Reshaping a minibinder against a rat death effector domain

The starting design was a helical minibinder of 76 residues, modelled against the DED domain of rat death effector domain-containing protein. All structures and outcomes here were computed, so each verdict describes a predicted interface that no experiment has confirmed.

Target sequence: SLHRMFDIVGTHLTHRDVRVLSFLFVDVIDDHERGLIRNGRDFLLALERQGRCDESNFRQVLQLLRIITRHDLLPYVTL

Starting binder: SDWLTDEDMEIIEGDYSAEEKVAAFKRIVERKAEFMRRRGKKVDPEEVEEAKEDLEELGPLQEFKRERREFIESNQ

Predicted starting complex, target first:
């Protein structure tokens, strides 16, 4: 399911990964919510709340993983 | 998107030097910052510099991790 994917991918994102992703999405996730992000799962949930991903649309998540060179995580998103 | 170009993605994902990838990462961060400024969003200069540093280090680090993983897997 969607949230199982968030758990798996989120667990493998490093703190540096999350910092970069939070910056790249500073205009998508409001400043208050962005300040609450502590890990990859928090970040992915924030994207979902902003309507940027759901069960049928992971394009932004895939793009972001490519930008931060985490191609090793792409198979988990498409499962 | 306005801040992410196909050229920079090709450099990041393709067979390019670490220096070329670092330059591409810098361009991506600068374009994102400019994109936000044009939309009236305040952009903290320290956060921009931190993002550049984080991105510039991800490429070489991930390349090293991938090479190490491939070496380990090929010897199993």
């Amino acid at each position: 399911s969607l949230h199982r994917m968030f758990d798996i991918v989120g667990t493998h994102l490093t703190h540096r990964d999350v910092r970069v992703l939070s910056f790249l999405f500073v205009d998508v996730i409001d400043d208050h919510e962005r300040g609450l992000i502590r890990n990859g799962r928090d970040f992915l949930l924030a994207l979902e709340r902003q309507g940027r991903c759901d069960e049928s649309n992971f394009r932004q998540v895939l793009q972001l993983l490519r930008i931060i060179t985490r191609h090793d995580l792409l198979p988990y998103v498409t499962l | 998107s306005d801040w992410l170009t196909d050229e920079d993605m090709e450099i990041i994902e393709g067979d390019y030097s670490a220096e070329e990838k670092v330059a591409a990462f810098k361009r991506i961060v600068e374009r994102k910052a400019e994109f936000m400024r044009r939309r009236g969003k305040k952009v903290d200069p320290e956060e921009v510099e931190e993002a550049k540093e984080d991105l510039e280090e991800l490429g070489p680090l991930q390349e090293f991790k991938r090479e190490r993983r491939e070496f380990i897997e090929s010897n199993q």

The binder's first helix lay against the target's Arg66 and Ile67, and its second covered target Phe23, Leu24 and Asp27. Its third presented acidic side chains to the target's Arg16 and Arg19. Each new design swapped binder residues in the current lead, the best design up to that point.

The first design was Arg39→Lys/Glu50→Asp/Asp54→Asn. Arg39 had no stable partner, Glu50 paired with target Arg19, and Asp54 with target Arg16 and Arg19. The prediction was essentially unchanged, and the start remained the lead. Lys39 reached target Asp27 and Asp50 kept its salt bridge, while Asn54 traded its bridges for a hydrogen bond to target Arg16. These changes may have cancelled out.

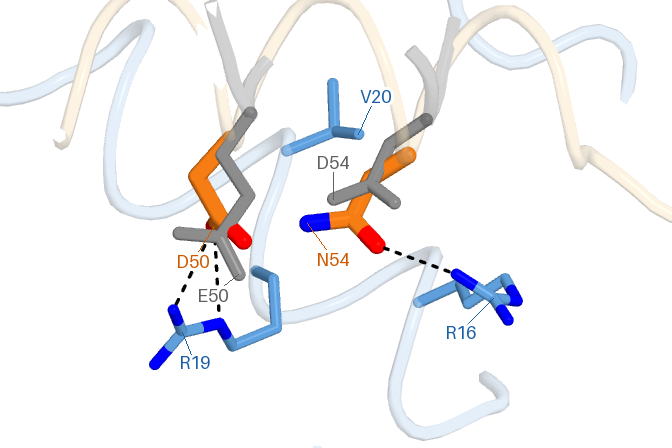
Asp54→Asn and Glu50→Asp, with old side chains gray, new ones orange, and target Arg16, Arg19 and Val20 blue. In every panel, a dashed line is a polar contact in that particular model; a bond that most other predictions lack is treated as absent in the text.

Next came Phe25→Arg/Asp54→Asn/Leu58→Thr. Binder Phe25 had only grazed target Ile67 and Thr69, Asp54 held its arginine pair, and Leu58 rested on target Arg16 and Ile68. This design outperformed the start in silico and became the current lead. Arg25 hydrogen-bonded to target Thr69, while Asn54 and Thr58 stayed against target Arg16. The new polar contact may have helped, though no swap was tested alone.

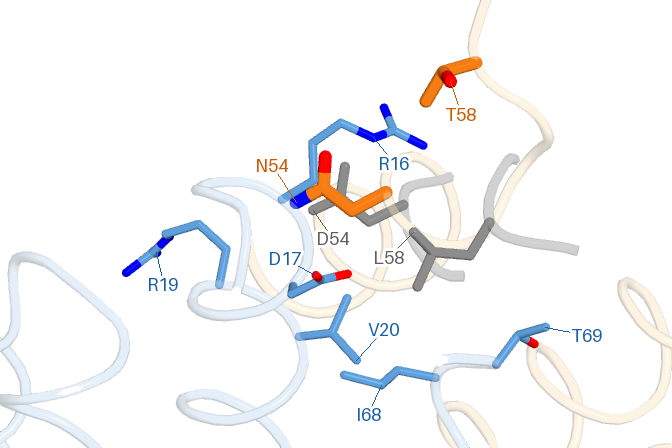
Asp54→Asn and Leu58→Thr near target Arg16, Arg19 and Ile68.

Val29→Tyr/Glu50→Gln changed a valine touching target Phe23 and a glutamate paired with target Arg19. The predicted loss was large. The model could not place the binder reliably, leaving no contacts to interpret. Crowding by tyrosine and the missing charge were both possible causes.

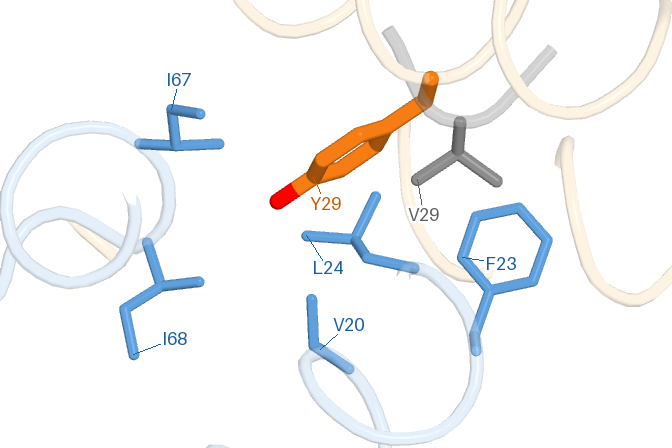
Val29→Tyr near target Val20, Phe23 and Leu24.

Asn54→Lys replaced a residue whose backbone hydrogen-bonded to target Arg16. The design was less likely to bind, by the model. Lysine formed a salt bridge with target Asp17 and a hydrogen bond to the target's Ile68 backbone, but hydrogen bonds to target His71 and Thr69 disappeared elsewhere. Reaching Asp17 was apparently not enough.

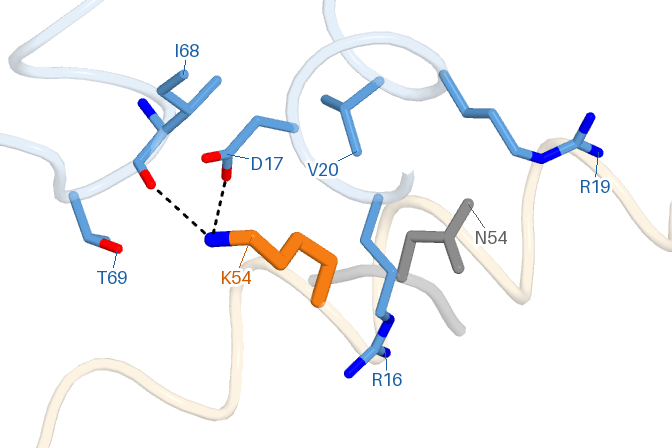
Asn54→Lys among target Arg16, Asp17 and Ile68.

Asn54→Arg/Glu56→Gln altered two residues whose backbones bonded to target Arg16. The modelled interface improved slightly, and both swaps were carried forward. Arg54 engaged target Asp17 and the Ile68 backbone, while Gln56 had no lasting contact. Lysine had found the same partners, so the contacts did not readily explain the difference.

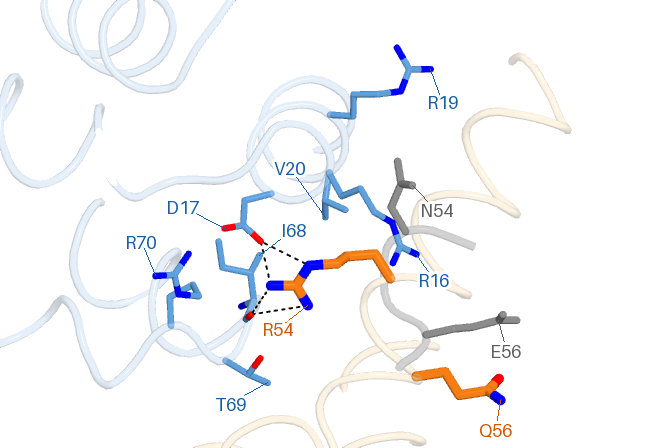
Asn54→Arg and Glu56→Gln with target Arg16, Asp17 and Ile68.

Ala51→Tyr enlarged a small third-helix residue that touched target Val20. It brought a predicted gain and became the current lead. Tyrosine spanned target Arg19, Val20 and Phe23, probably covering surface that alanine left open. The binder also shifted, and in its new position Arg54 hydrogen-bonded to target Thr69 as well.

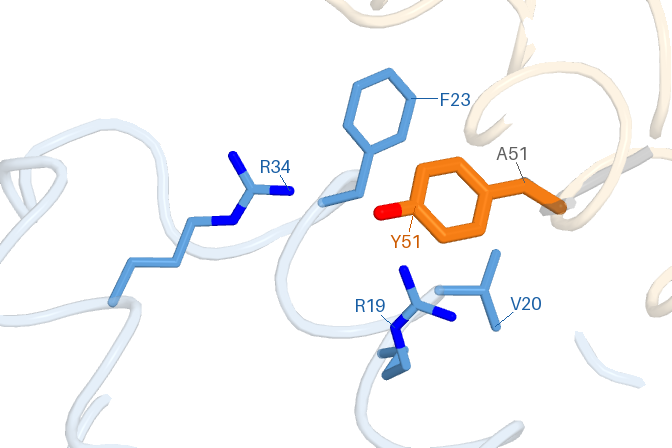
Ala51→Tyr beside target Arg19, Val20 and Phe23.

Arg54→Asn exchanged the side chain that now linked target Asp17, Ile68 and Thr69. The design underperformed the lead in silico by a wide margin. Asparagine managed only a hydrogen bond to target Arg16, and the binder moved. It was presumably too short to maintain the network, and it lacked the charge.

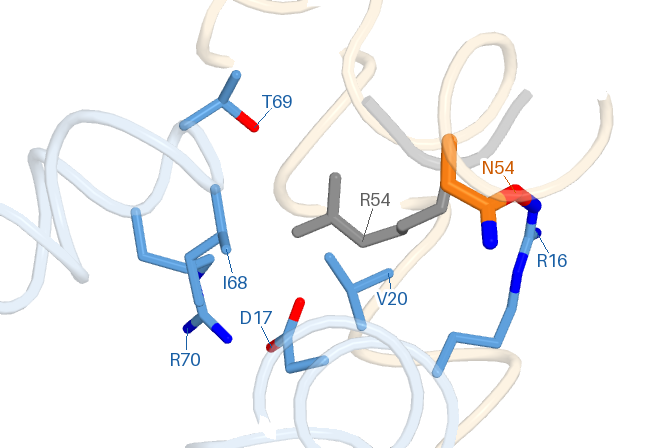
Arg54→Asn with target Arg16, Asp17, Ile68 and Thr69.

Val29→Ile added a carbon to a second-helix residue that by now just brushed target Phe23 and Leu24. The design came out level in silico and was not kept. Isoleucine reached target Phe23 as binder Met36 lost touch with it, perhaps an even trade.

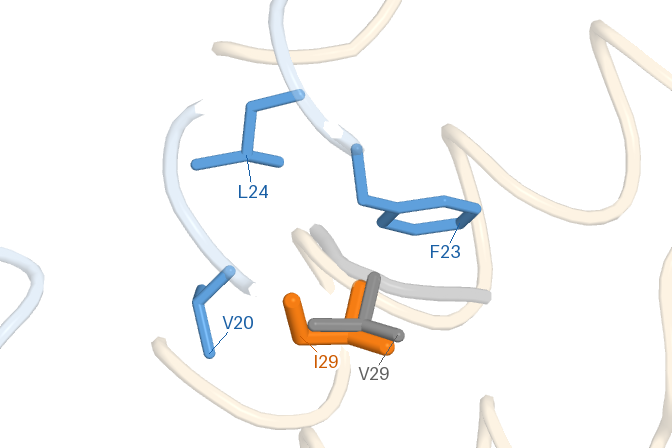
Val29→Ile facing target Val20, Phe23 and Leu24.

Glu13→Asn/Arg54→Asp/Thr58→Gln changed the partners of target Arg66 and Asp17, plus a loop residue skimming target Thr69. The modelled interface deteriorated. Asn13 lost the salt bridge, Asp54 turned to target Arg16 and Arg19, and Gln58 hydrogen-bonded to target Asp17 and Thr69. The new bonds seemed not to repay those surrendered.

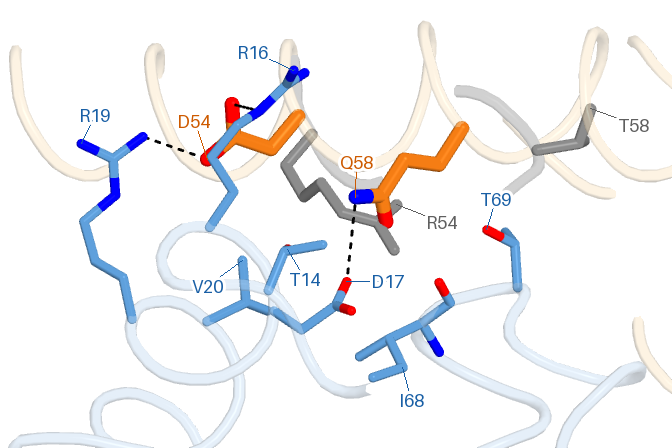
Arg54→Asp and Thr58→Gln near target Arg16, Asp17, Arg19 and Thr69.

Lys32→Tyr replaced a second-helix lysine that lay across target Phe23 and Leu24, hydrogen-bonded to their backbones and paired with target Asp27. By the model, this design was far less likely to bind. No dependable arrangement of the complex emerged, possibly because a rigid ring could not fit where the flexible chain had.

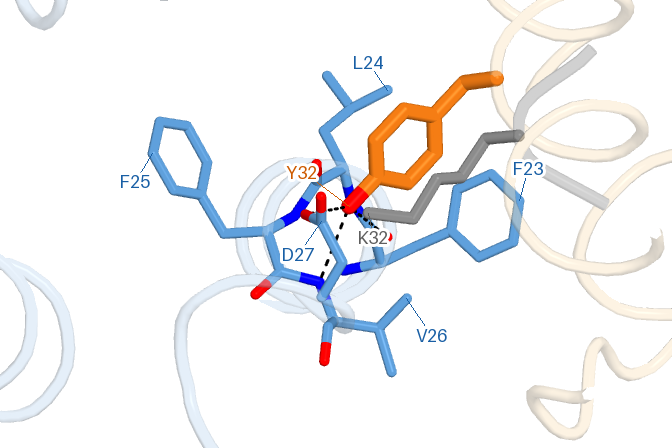
Lys32→Tyr beside target Phe23, Leu24 and Asp27.

Tyr51→Ala/Arg54→Asp restored two starting residues, replacing the ring over target Arg19, Val20 and Phe23 and the arginine at target Asp17. The result was a predicted loss. The binder shifted, with Ala51 touching only target Phe23 and Asp54 pairing with target Arg16 and Arg19. Reduced coverage and the broken arginine network probably both contributed.

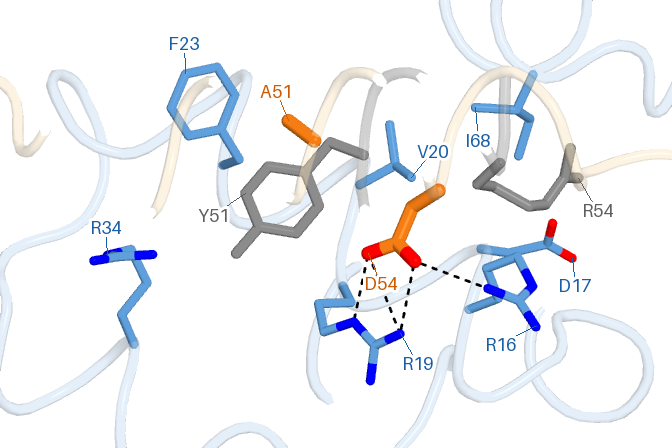
Arg54→Asp and Tyr51→Ala with target Arg16, Asp17, Arg19 and Phe23.

Arg54→Phe put an aromatic ring in place of the polar link to target Asp17, Ile68 and Thr69. It underperformed in silico. In a shifted complex, phenylalanine leaned on target Arg16, Asp17 and Val20 without any polar bonds, suggesting that bulk alone could not replace arginine.

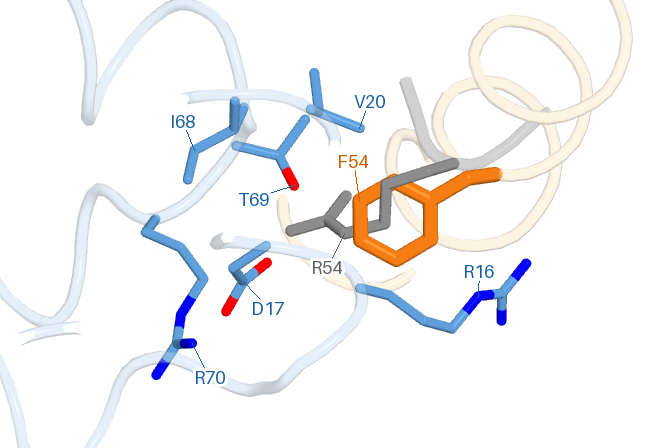
Arg54→Phe among target Arg16, Asp17 and Val20.

Lys32→Ile revisited the lysine bonded to target Phe23, Leu24 and Asp27. The modelled interface held steady, and the lead stayed as it was. Isoleucine lost the polar bonds but still nestled against Phe23 and Leu24, while binder Trp3 picked up a hydrogen bond to Asp27. Either nonpolar contact was what mattered here, or the tryptophan compensated.

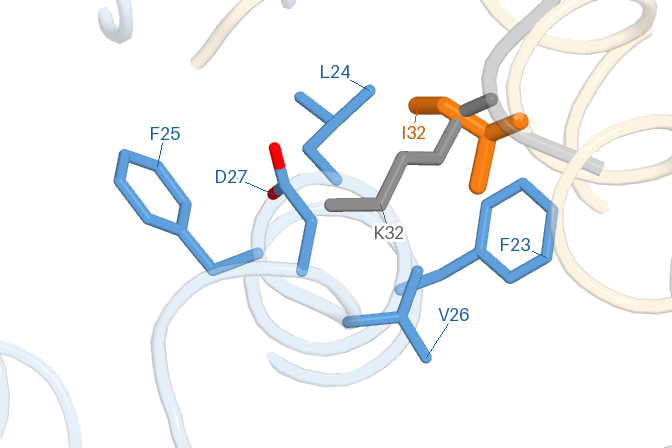
Lys32→Ile next to target Phe23, Leu24 and Asp27.

Met9→Ile/Arg25→Ala/Tyr51→Leu involved three helices. Met9 had touched target Gln63 and Ile67, Arg25 bonded to the target's backbone at Arg66 and Ile67, and Tyr51 covered the patch around target Val20. The modelled interface deteriorated sharply. Leu51 kept tyrosine's partners, but Ile9 and Ala25 hardly reached the target, and binder Arg54 lost its hydrogen bonds. Loosening around target Ile67 was a plausible cause, though blame could not be assigned to one swap.

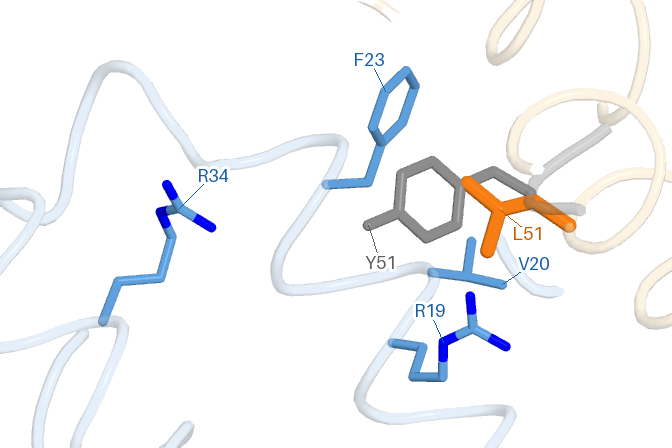
Tyr51→Leu over target Arg19, Val20 and Phe23.

Trp3→Lys/Lys32→Val/Tyr51→Glu changed the tryptophan on target Leu24 and Phe25, the lysine at target Asp27 and the ring over target Val20. A large predicted loss followed. Lys3 paired with target Asp27, Glu51 paired with target Arg19, and Val32 kept the nonpolar contacts, but binder Arg54 lost target Asp17. New charge pairs apparently could not offset that disruption and the removal of two aromatic side chains.

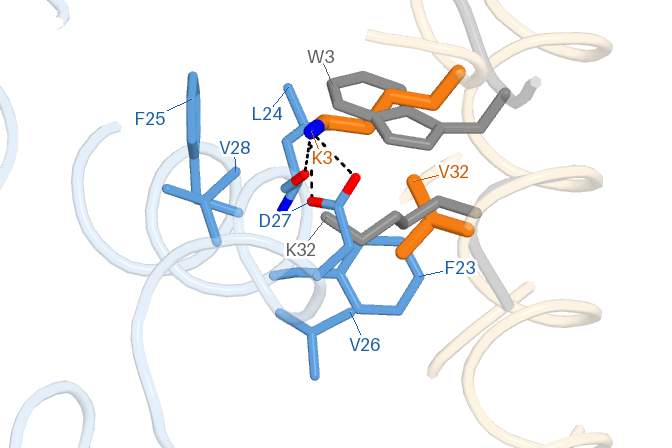
Lys32→Val and Trp3→Lys near target Phe23, Leu24, Phe25 and Asp27.

In Met36→Leu/Tyr51→Ala/Pro60→Asn, the first two residues had touched target Phe23, and the proline sat against target Asp72. The model rated this design less likely to bind. Leu36 extended its contacts to target Val26 and Asp27, but Ala51 retained only target Val20, and Asn60 found no stable partner. Losing tyrosine probably contributed, given its earlier effect alone.

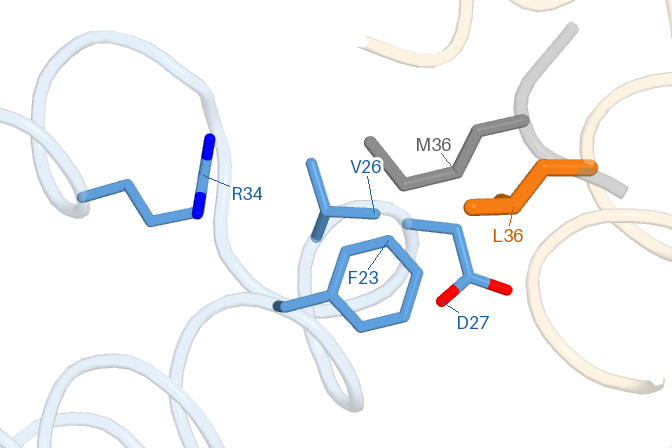
Met36→Leu beside target Phe23, Val26 and Asp27.

Glu47→Gln/Gly59→Ser altered a glutamate paired with target Arg19 and a glycine whose backbone bonded to target Thr69. There was no clear predicted gain or loss, and neither swap was kept. Both interactions faded, while binder Glu50 switched from target Arg19 to Arg16, suggesting that these contacts were replaceable.

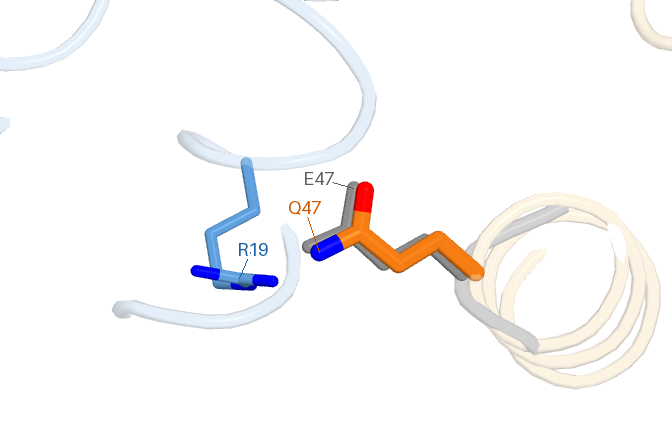
Glu47→Gln next to target Arg19.

The best design overall was therefore the lead established by Ala51→Tyr. It carried Phe25→Arg/Ala51→Tyr/Asp54→Arg/Glu56→Gln/Leu58→Thr, far outperformed the start in silico, and had a confidently predicted interface.

Final binder: SDWLTDEDMEIIEGDYSAEEKVAARKRIVERKAEFMRRRGKKVDPEEVEEYKERLQETGPLQEFKRERREFIESNQ

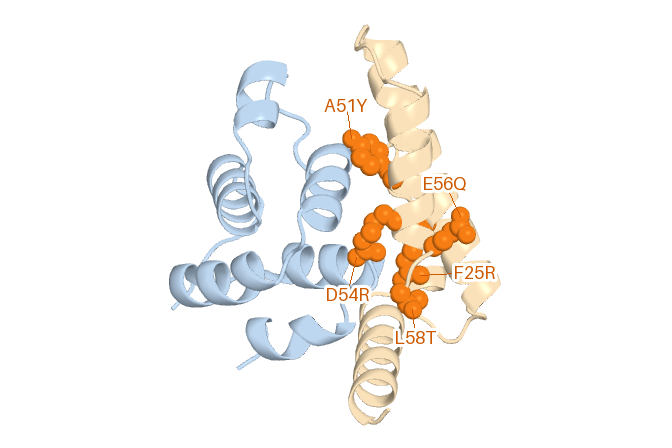
The final complex, with the target pale blue, the binder pale orange and side chains that differ from the start as orange spheres.

The predictions favored a binder that covered the target's nonpolar patch at Val20, Phe23 and Leu24 and made polar bonds around it. The clearest preferences were on the binder's third helix: tyrosine at 51 to span target Arg19, Val20 and Phe23, and arginine at 54 to link target Asp17, Ile68 and Thr69. Binder Arg25, Met9 and Glu13 held the region around target Arg66 and Ile67, although their value was tested only in combination. Binder position 32 accepted lysine or isoleucine, and position 29 valine or isoleucine.

The predictions argued against tyrosine at 32 and against asparagine or phenylalanine in place of Arg54. Lysine at 54 also fared poorly, as did combinations that returned aspartate there, removed Tyr51 or put tyrosine at 29. Added salt bridges were an unreliable guide, and the favored designs kept broad aromatic contact at 51 together with arginine's reach and hydrogen bonds at 54.